Edits to a minibinder against a bacterial large polyvalent protein associated domain-containing protein

The target was a bacterial protein annotated as containing a large polyvalent protein associated domain; the sequence used may represent a single domain. The site comprised an exposed β-strand edge and, beside it, a largely hydrophobic surface formed by a helix and part of the sheet.

Target sequence: MTDQILSGIVCSVQLDDETKENSLVADFREGWSTVYIVKECENYYEFVNDQFPTCETQLNVTGDGPTPQKHATEDLQLMAEIMIHFMQTGMVYPDCTWEHTIH

Starting minibinder, 89 residues: SLSPAGRFILNFIKLLVSPFPKKPKIEVDEGNIVLLYKKEGDDTKEGKMKIILFPNGRIEIEKGKWPIVIEINAPKEEIEELIEEIKNL

The two are predicted to dock like this:
Amino acid sequence: MTDQILSGIVCSVQLDDETKENSLVADFREGWSTVYIVKECENYYEFVNDQFPTCETQLNVTGDGPTPQKHATEDLQLMAEIMIHFMQTGMVYPDCTWEHTIH
Amino acid sequence: SLSPAGRFILNFIKLLVSPFPKKPKIEVDEGNIVLLYKKEGDDTKEGKMKIILFPNGRIEIEKGKWPIVIEINAPKEEIEELIEEIKNL
């Protein structure tokens, strides 16, 4: 189930716009991070790590369960850029890969 | 010292406050530390930012129209260190 166990604390960040229809949720643990963006309530954009785009190794980055490594990164500078871009534009950061689903 | 997650949060907040004067107005409200930032000559919501630092590691930021909630589950000493570092940005 979880293939690599991280032991540090979990820090989470949530950014919402005024409508609450658009949000970003990021989690950080032991130098790893993952992020997803919700647009218009039902459009989910999950970060994809271009270095490991198909890697299914399971990490416990969040407090809620395993995260496949393809959705996680140690590039915290990129994570900051993703978060700042969302705050400036309300949009996914275009210089990385996202997996789009509708819920 | 701060964990990698705590260091990231400090650096993220540093980026958020960089457009504002270095000295926020500091108030205490219900045991929480409130930092109030304002740009000179900008009376819009975007020219203001409010940071509320909770002793339990919750941080609430109101930057213009964007609410930001950060939750850190860390030892008390790390939370206190982070709060002090944020106050001194």
């Amino acid at each position: 189930m979880t293939d690599q166990i991280l032991s540090g604390i979990v820090c989470s960040v949530q950014l919402d716009d005024e409508t609450k229809e658009n949000s970003l949720v990021a989690d950080f643990r032991e130098g790893w991070s993952t992020v997803y963006i919700v647009k218009e309530c039902e459009n989910y954009y999950e970060f994809v790590n271009d270095q490991f785009p198909t890697c299914e190794t399971q990490l416990n980055v969040t407090g809620d369960g395993p995260t496949p490594q393809k959705h996680a990164t140690e590039d915290l500078q990129l994570m900051a850029e993703i978060m700042i871009h969302f705050m400036q534009t309300g949009m996914v950061y275009p210089d990385c890969t996202w997996e789009h689903t509708i819920h | 010292s701060l964990s990698p997650a705590g260091r990231f949060i400090l650096n993220f907040i540093k980026l958020l406050v960089s457009p504002f004067p270095k000295k926020p107005k500091i108030e205490v409200d219900e045991g929480n530390i409130v930092l109030l930032y304002k740009k000179e000559g900008d009376d819009t919501k975007e020219g203001k930012m409010k940071i509320i630092l909770f002793p339990n590691g919750r941080i609430e930021i109101e930057k213009g129209k964007w609410p930001i909630v950060i939750e850190i589950n860390a030892p008390k000493e790390e939370i206190e260190e982070l709060i002090e570092e944020i106050k001194n940005l």

All structures and binding effects reported here were model predictions, and experiments might show otherwise.

In the starting complex, the binder's fifth strand paired through its backbone with target S12, Q14 and D16. The binder's first helix lay against target C11, F28 and the helical face from L76 to M87. Each candidate was made from the best design so far, called the parent, and compared with it. All edits were to the binder.

1. P4Y/F8R/I9F was probably a worse binder. In the first helix, F8 had packed against target F28, L76, A80 and M83. R8 retained only L76 and hydrogen-bonded to the backbone of target E74. F9 still met target C11, and Y4 found no stable partner. The pose shifted, drawing binder F12 from target I84 and M87 toward F28, M79 and A80. A charged side chain plausibly suited this nonpolar patch poorly, although its effect was not isolated. The parent was retained.

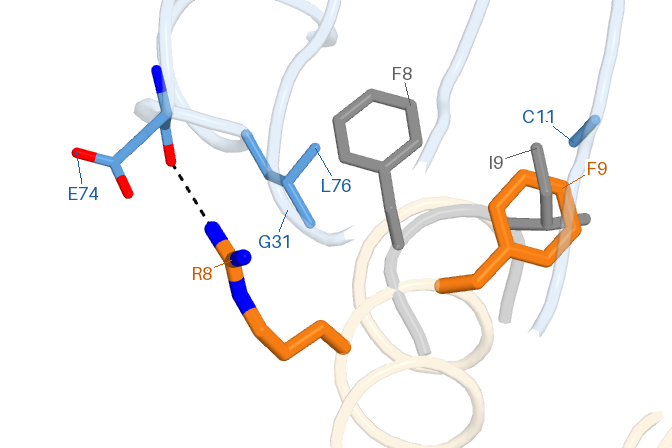
F8R and I9F near target C11, G31, E74 and L76, with the old binder overlaid on the new pose; old side chains are gray, new ones orange and target residues blue. In every panel, a dashed line is a polar contact in that particular model; the text goes by what most predictions agree on, which may be fewer bonds.

2. Introduced into the parent, F8M/L16F/K45R was a predicted setback for binding. M8 touched target F28, G31 and L76 but lost A80 and M83, suggesting that a flexible chain filled the space less well than a ring. F16 met target M87 as leucine had, and loop residue R45 lost a marginal contact with target E18. The edits were discarded together.

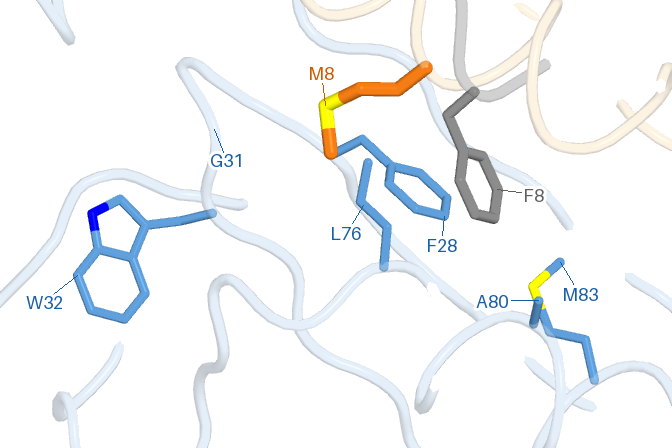
F8M with target F28, G31, W32, L76, A80 and M83.

3. Following F8Y/F12Y/N73R, the complex showed severely impaired predicted binding. No reliable pose emerged, so new contacts could not be assigned. Both phenylalanines had rested on hydrophobic target residues, F12 on M83, I84 and M87, whereas N73 had only grazed target I9 and V10. The cost of burying hydroxyl groups was one possible explanation. The parent stood.

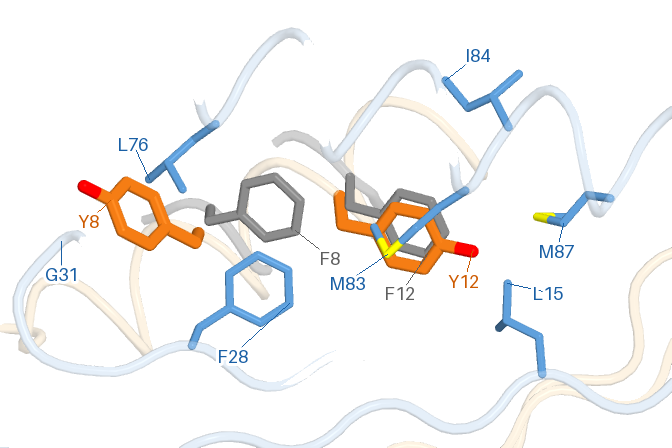
F8Y and F12Y with target L15, F28, G31, L76, M83, I84 and M87.

4. A5L/K25E/V69I improved predicted target engagement relative to the parent. A5, in the first helix, had touched target C11 and F28; the larger L5 also reached target I9 and V10. I69 kept the backbone hydrogen bond to target Q14, and position 25 made no lasting contact before or after. Binder L15 also gained target I84, and binder P75 gained target I5. Broader hydrophobic packing may have helped, but no edit could be credited alone. This candidate became the parent.

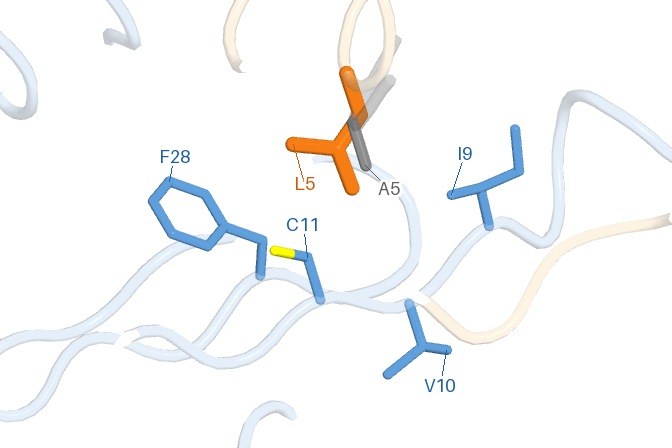
A5L with target I9, V10, C11 and F28.

5. F8V/F12Y was probably a much worse binder. V8 still touched target F28 and L76 but, being shorter, no longer reached M79, A80 or M83. Y12 kept target I84 and M87 while losing M83, and the backbone hydrogen bond between binder P67 and target D16 disappeared. Thinner coverage of the target helix was a likely cause, and neither edit was kept.

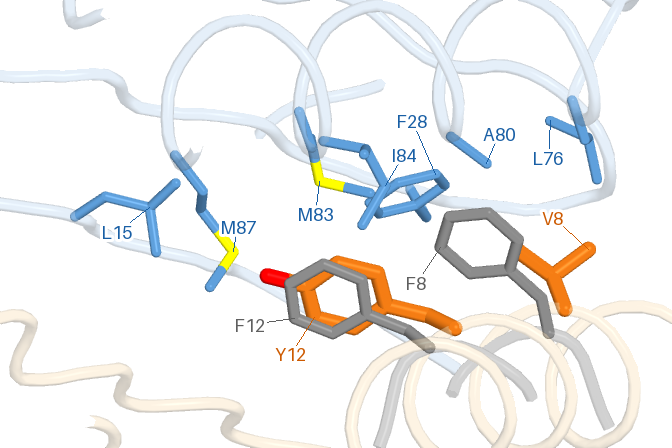
F8V and F12Y with target L15, F28, L76, A80, M83, I84 and M87.

6. S3R/F12I/P75K was a major setback for predicted binding. I12 only brushed target A80, giving up the phenylalanine's contacts with M83, I84 and M87, and binder L16 and I68 also lost target M87. In the loops, K75 lost target I5, while R3 packed more closely on target I9. The pattern suggested that hydrophobicity without the ring's reach was insufficient at position 12, though the other edits may have contributed. The parent was unchanged.

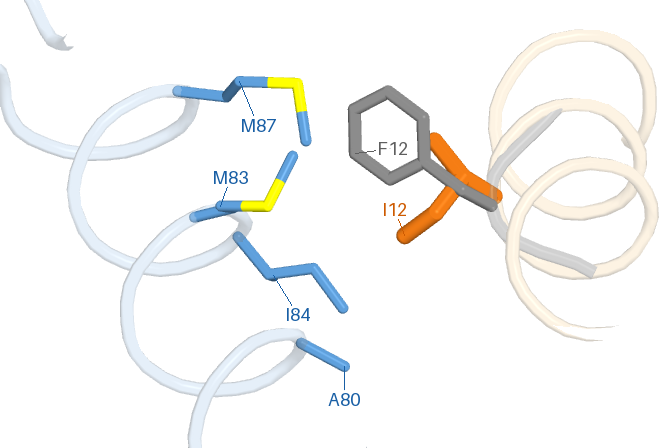
F12I with target A80, M83, I84 and M87.

7. Following K63V, modelled binding was essentially unchanged. The lysine, in the fourth strand, had lain against target M87, which the shorter valine scarcely reached. That contact appeared dispensable, perhaps because other binder residues also covered M87. The edit was not adopted.

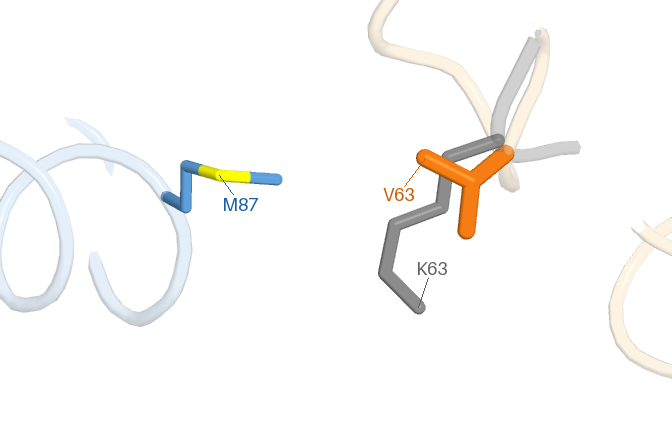
K63V with target M87.

8. The predicted effect of S1V/L5V on target engagement was negligible. V5 kept target C11 and F28 but lost I9 and V10, and position 1 remained without a stable contact. Binder P75 and E78 also lost target I5 and I9, respectively. The extra reach of leucine therefore seemed inessential, which cautioned against attributing candidate 4's gain to it. The parent was kept.

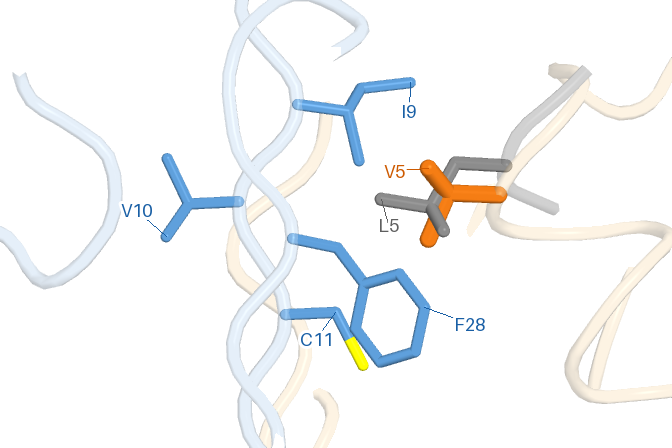
L5V with target I9, V10, C11 and F28.

9. N73K was probably a neutral change for binding. Both residues, in the fifth strand, formed a backbone hydrogen bond with target V10, an interaction that needs no particular side chain. Binder F12 lost target I84, and the contacts of binder P75 and E78 lapsed, without evident cost. N73 was retained.

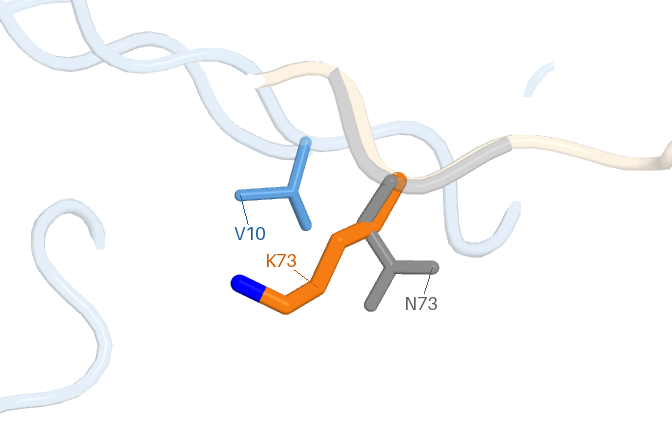
N73K with target V10.

10. Introduced into the parent, E71P/N73V was predicted to be a large setback for binding. Backbone hydrogen bonds to target S12 and V10 persisted, and P71 added packing on S12. Binder F12 lost target I84 and binder P75 lost target I5, but the same losses had been harmless in candidate 9, so the contacts did not explain the result. Proline lacks an amide hydrogen and may have strained the paired strand, although V73 could not be excluded. Both edits were dropped.

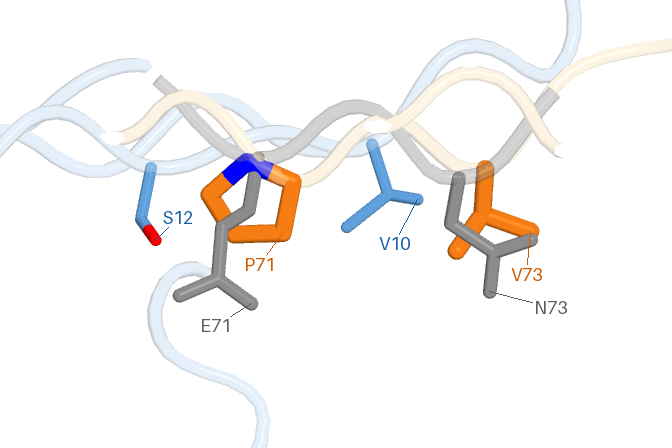
E71P and N73V with target V10 and S12.

11. Following P67T/I70D, the complex showed improved predicted binding. In the fifth strand, T67 kept the backbone hydrogen bond to target D16 but lost the proline's packing on it. Neighboring binder W66 gained a hydrogen bond to the backbone of target M87, and binder P75 gained target I9. D70 only grazed target S12 and V13, whereas isoleucine had packed on V13. Threonine favors β-structure and may have relaxed the strand enough to offset that loss. This candidate became the parent.

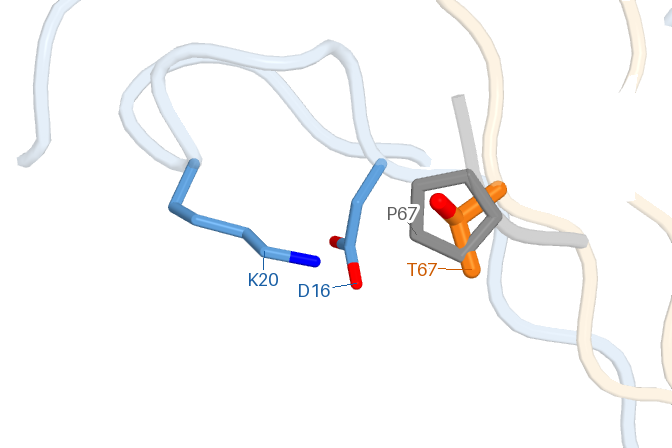
P67T with target D16 and K20.

12. F12Y reduced predicted target engagement relative to the parent. Y12 kept target M83 but lost I84 and M87. As a single edit, it showed that an added hydroxyl was enough to incur a computed penalty, probably because the nonpolar surface accommodated it poorly. It may likewise have contributed in candidates 3 and 5. F12 was retained.

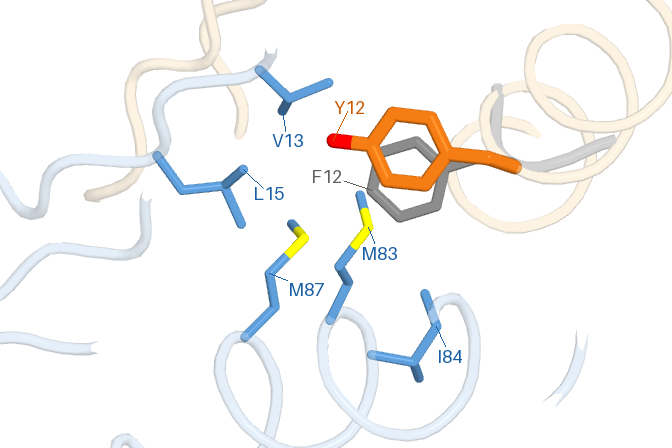
F12Y with target V13, L15, M83, I84 and M87.

13. D70I was probably a better binder. The restored isoleucine again packed on target V13, which the aspartate had scarcely touched, consistent with a nonpolar partner suiting that valine better than a carboxylate. The candidate differed from candidate 4 only by P67T, indicating that this edit had driven the gain in candidate 11 despite I70D. It became the parent.

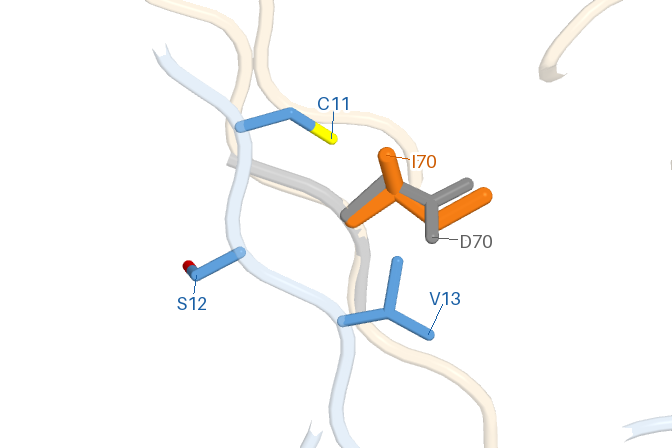
D70I with target C11, S12 and V13.

14. Introduced into this parent, L5T/E27Y was neutral for predicted binding. T5 touched target I9, C11 and F28, just as leucine had, so a smaller, partly polar residue was evidently tolerated there. Position 27, in the first strand, had no stable target contact in either form. Neither edit was carried forward.

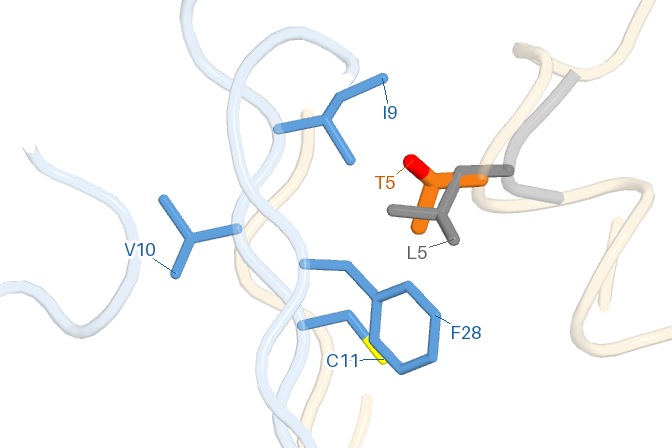
L5T with target I9, V10, C11 and F28.

15. Following L5Y, the complex showed about the same predicted binding. Y5 kept target I9, C11 and F28, added L6, R29 and L76, and hydrogen-bonded to the backbone of R29, E30 and G31. Binder P4 also gained target M1, I5 and L6. The contacts did not explain why this larger footprint brought no benefit; the cost of stripping water from polar groups may have offset it. L5 was kept.

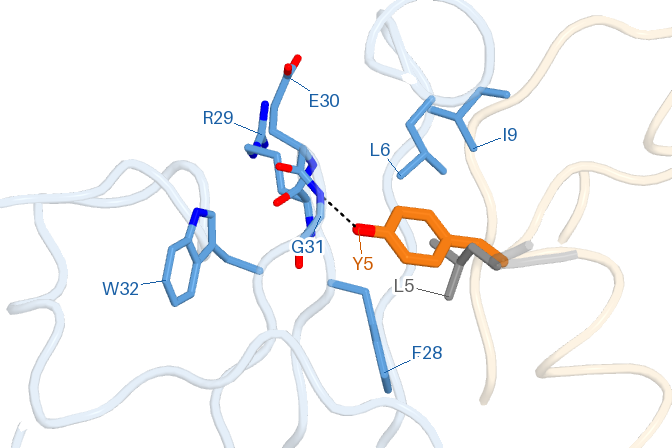
L5Y with target L6, I9, F28, R29, E30, G31 and W32.

16. With K45Q/I69Q, predicted target engagement was comparable to the parent's. Loop residue K45 had formed a salt bridge with target E18, which the uncharged Q45 hardly contacted. Q69 preserved the backbone hydrogen bond to target Q14. The salt bridge seemed to contribute little, as is common for ion pairs exposed to water. The parent stood.

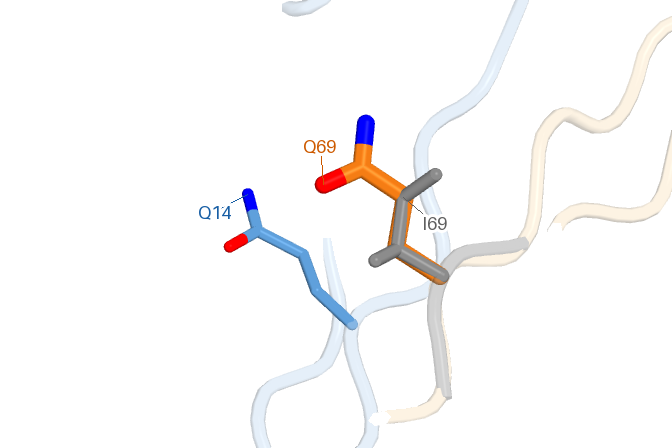
I69Q with target Q14.

17. I69T was probably neutral for binding. Threonine maintained the backbone hydrogen bond to target Q14, as valine, isoleucine and glutamine had, suggesting that this position acted mainly through its main chain. The edit was not adopted.

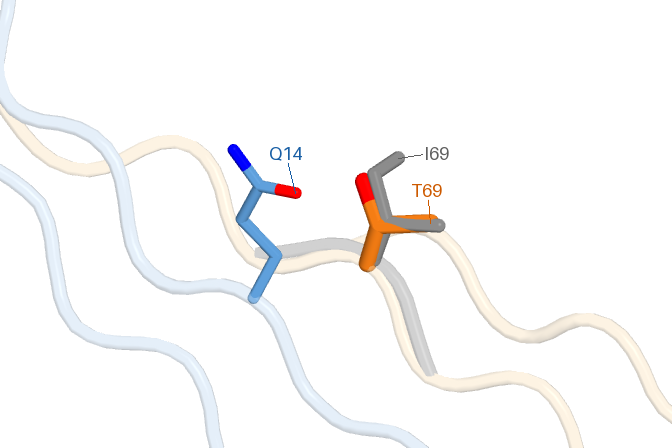
I69T with target Q14.

The best design overall was candidate 13, which carried A5L/K25E/P67T/V69I relative to the start. Its predicted binding was far better than the starting design's, and its interface was modelled with confidence.

Final sequence: SLSPLGRFILNFIKLLVSPFPKKPEIEVDEGNIVLLYKKEGDDTKEGKMKIILFPNGRIEIEKGKWTIIIEINAPKEEIEELIEEIKNL

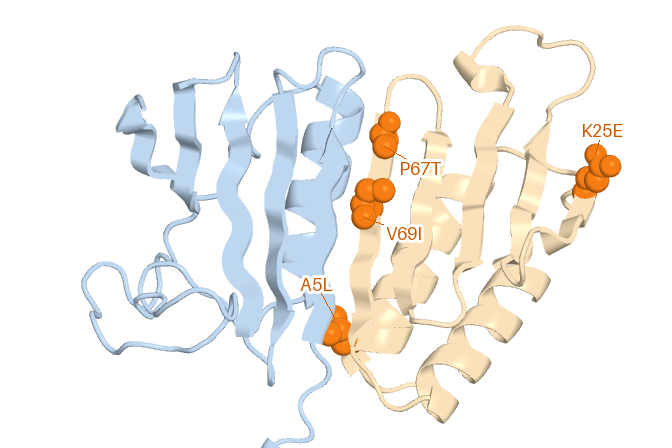
The final complex, with the target in pale blue, the binder in pale orange and side chains that differ from the start as orange spheres.

Overall, the predictions favored a binder that paired with the target's strand edge while covering the adjacent hydrophobic surface. Binder positions 65, 67, 69, 71 and 73 supplied backbone hydrogen bonds to target E18, D16, Q14, S12 and V10, respectively. Positions 69 and 73 accepted alternative side chains, whereas threonine was preferred to proline at 67, and proline at 71 was suspect. Position 70 favored isoleucine over aspartate against target V13. Binder W66 and I68, never varied, added nonpolar packing around target M87.

In the binder's first helix, the predictions favored phenylalanine at position 12, against target M83, I84 and M87, and apparently at position 8, against target F28 and L76 through M83. Every candidate with a smaller, more flexible, hydroxylated or charged residue at either position fared worse, although only F12Y was tested alone. Position 5 accepted valine, threonine or tyrosine in place of leucine, and the contacts of binder K45 and K63 appeared optional. The predictions thus argued for preserving both rings and a regular paired strand, and for keeping polar groups away from the target's central hydrophobic surface.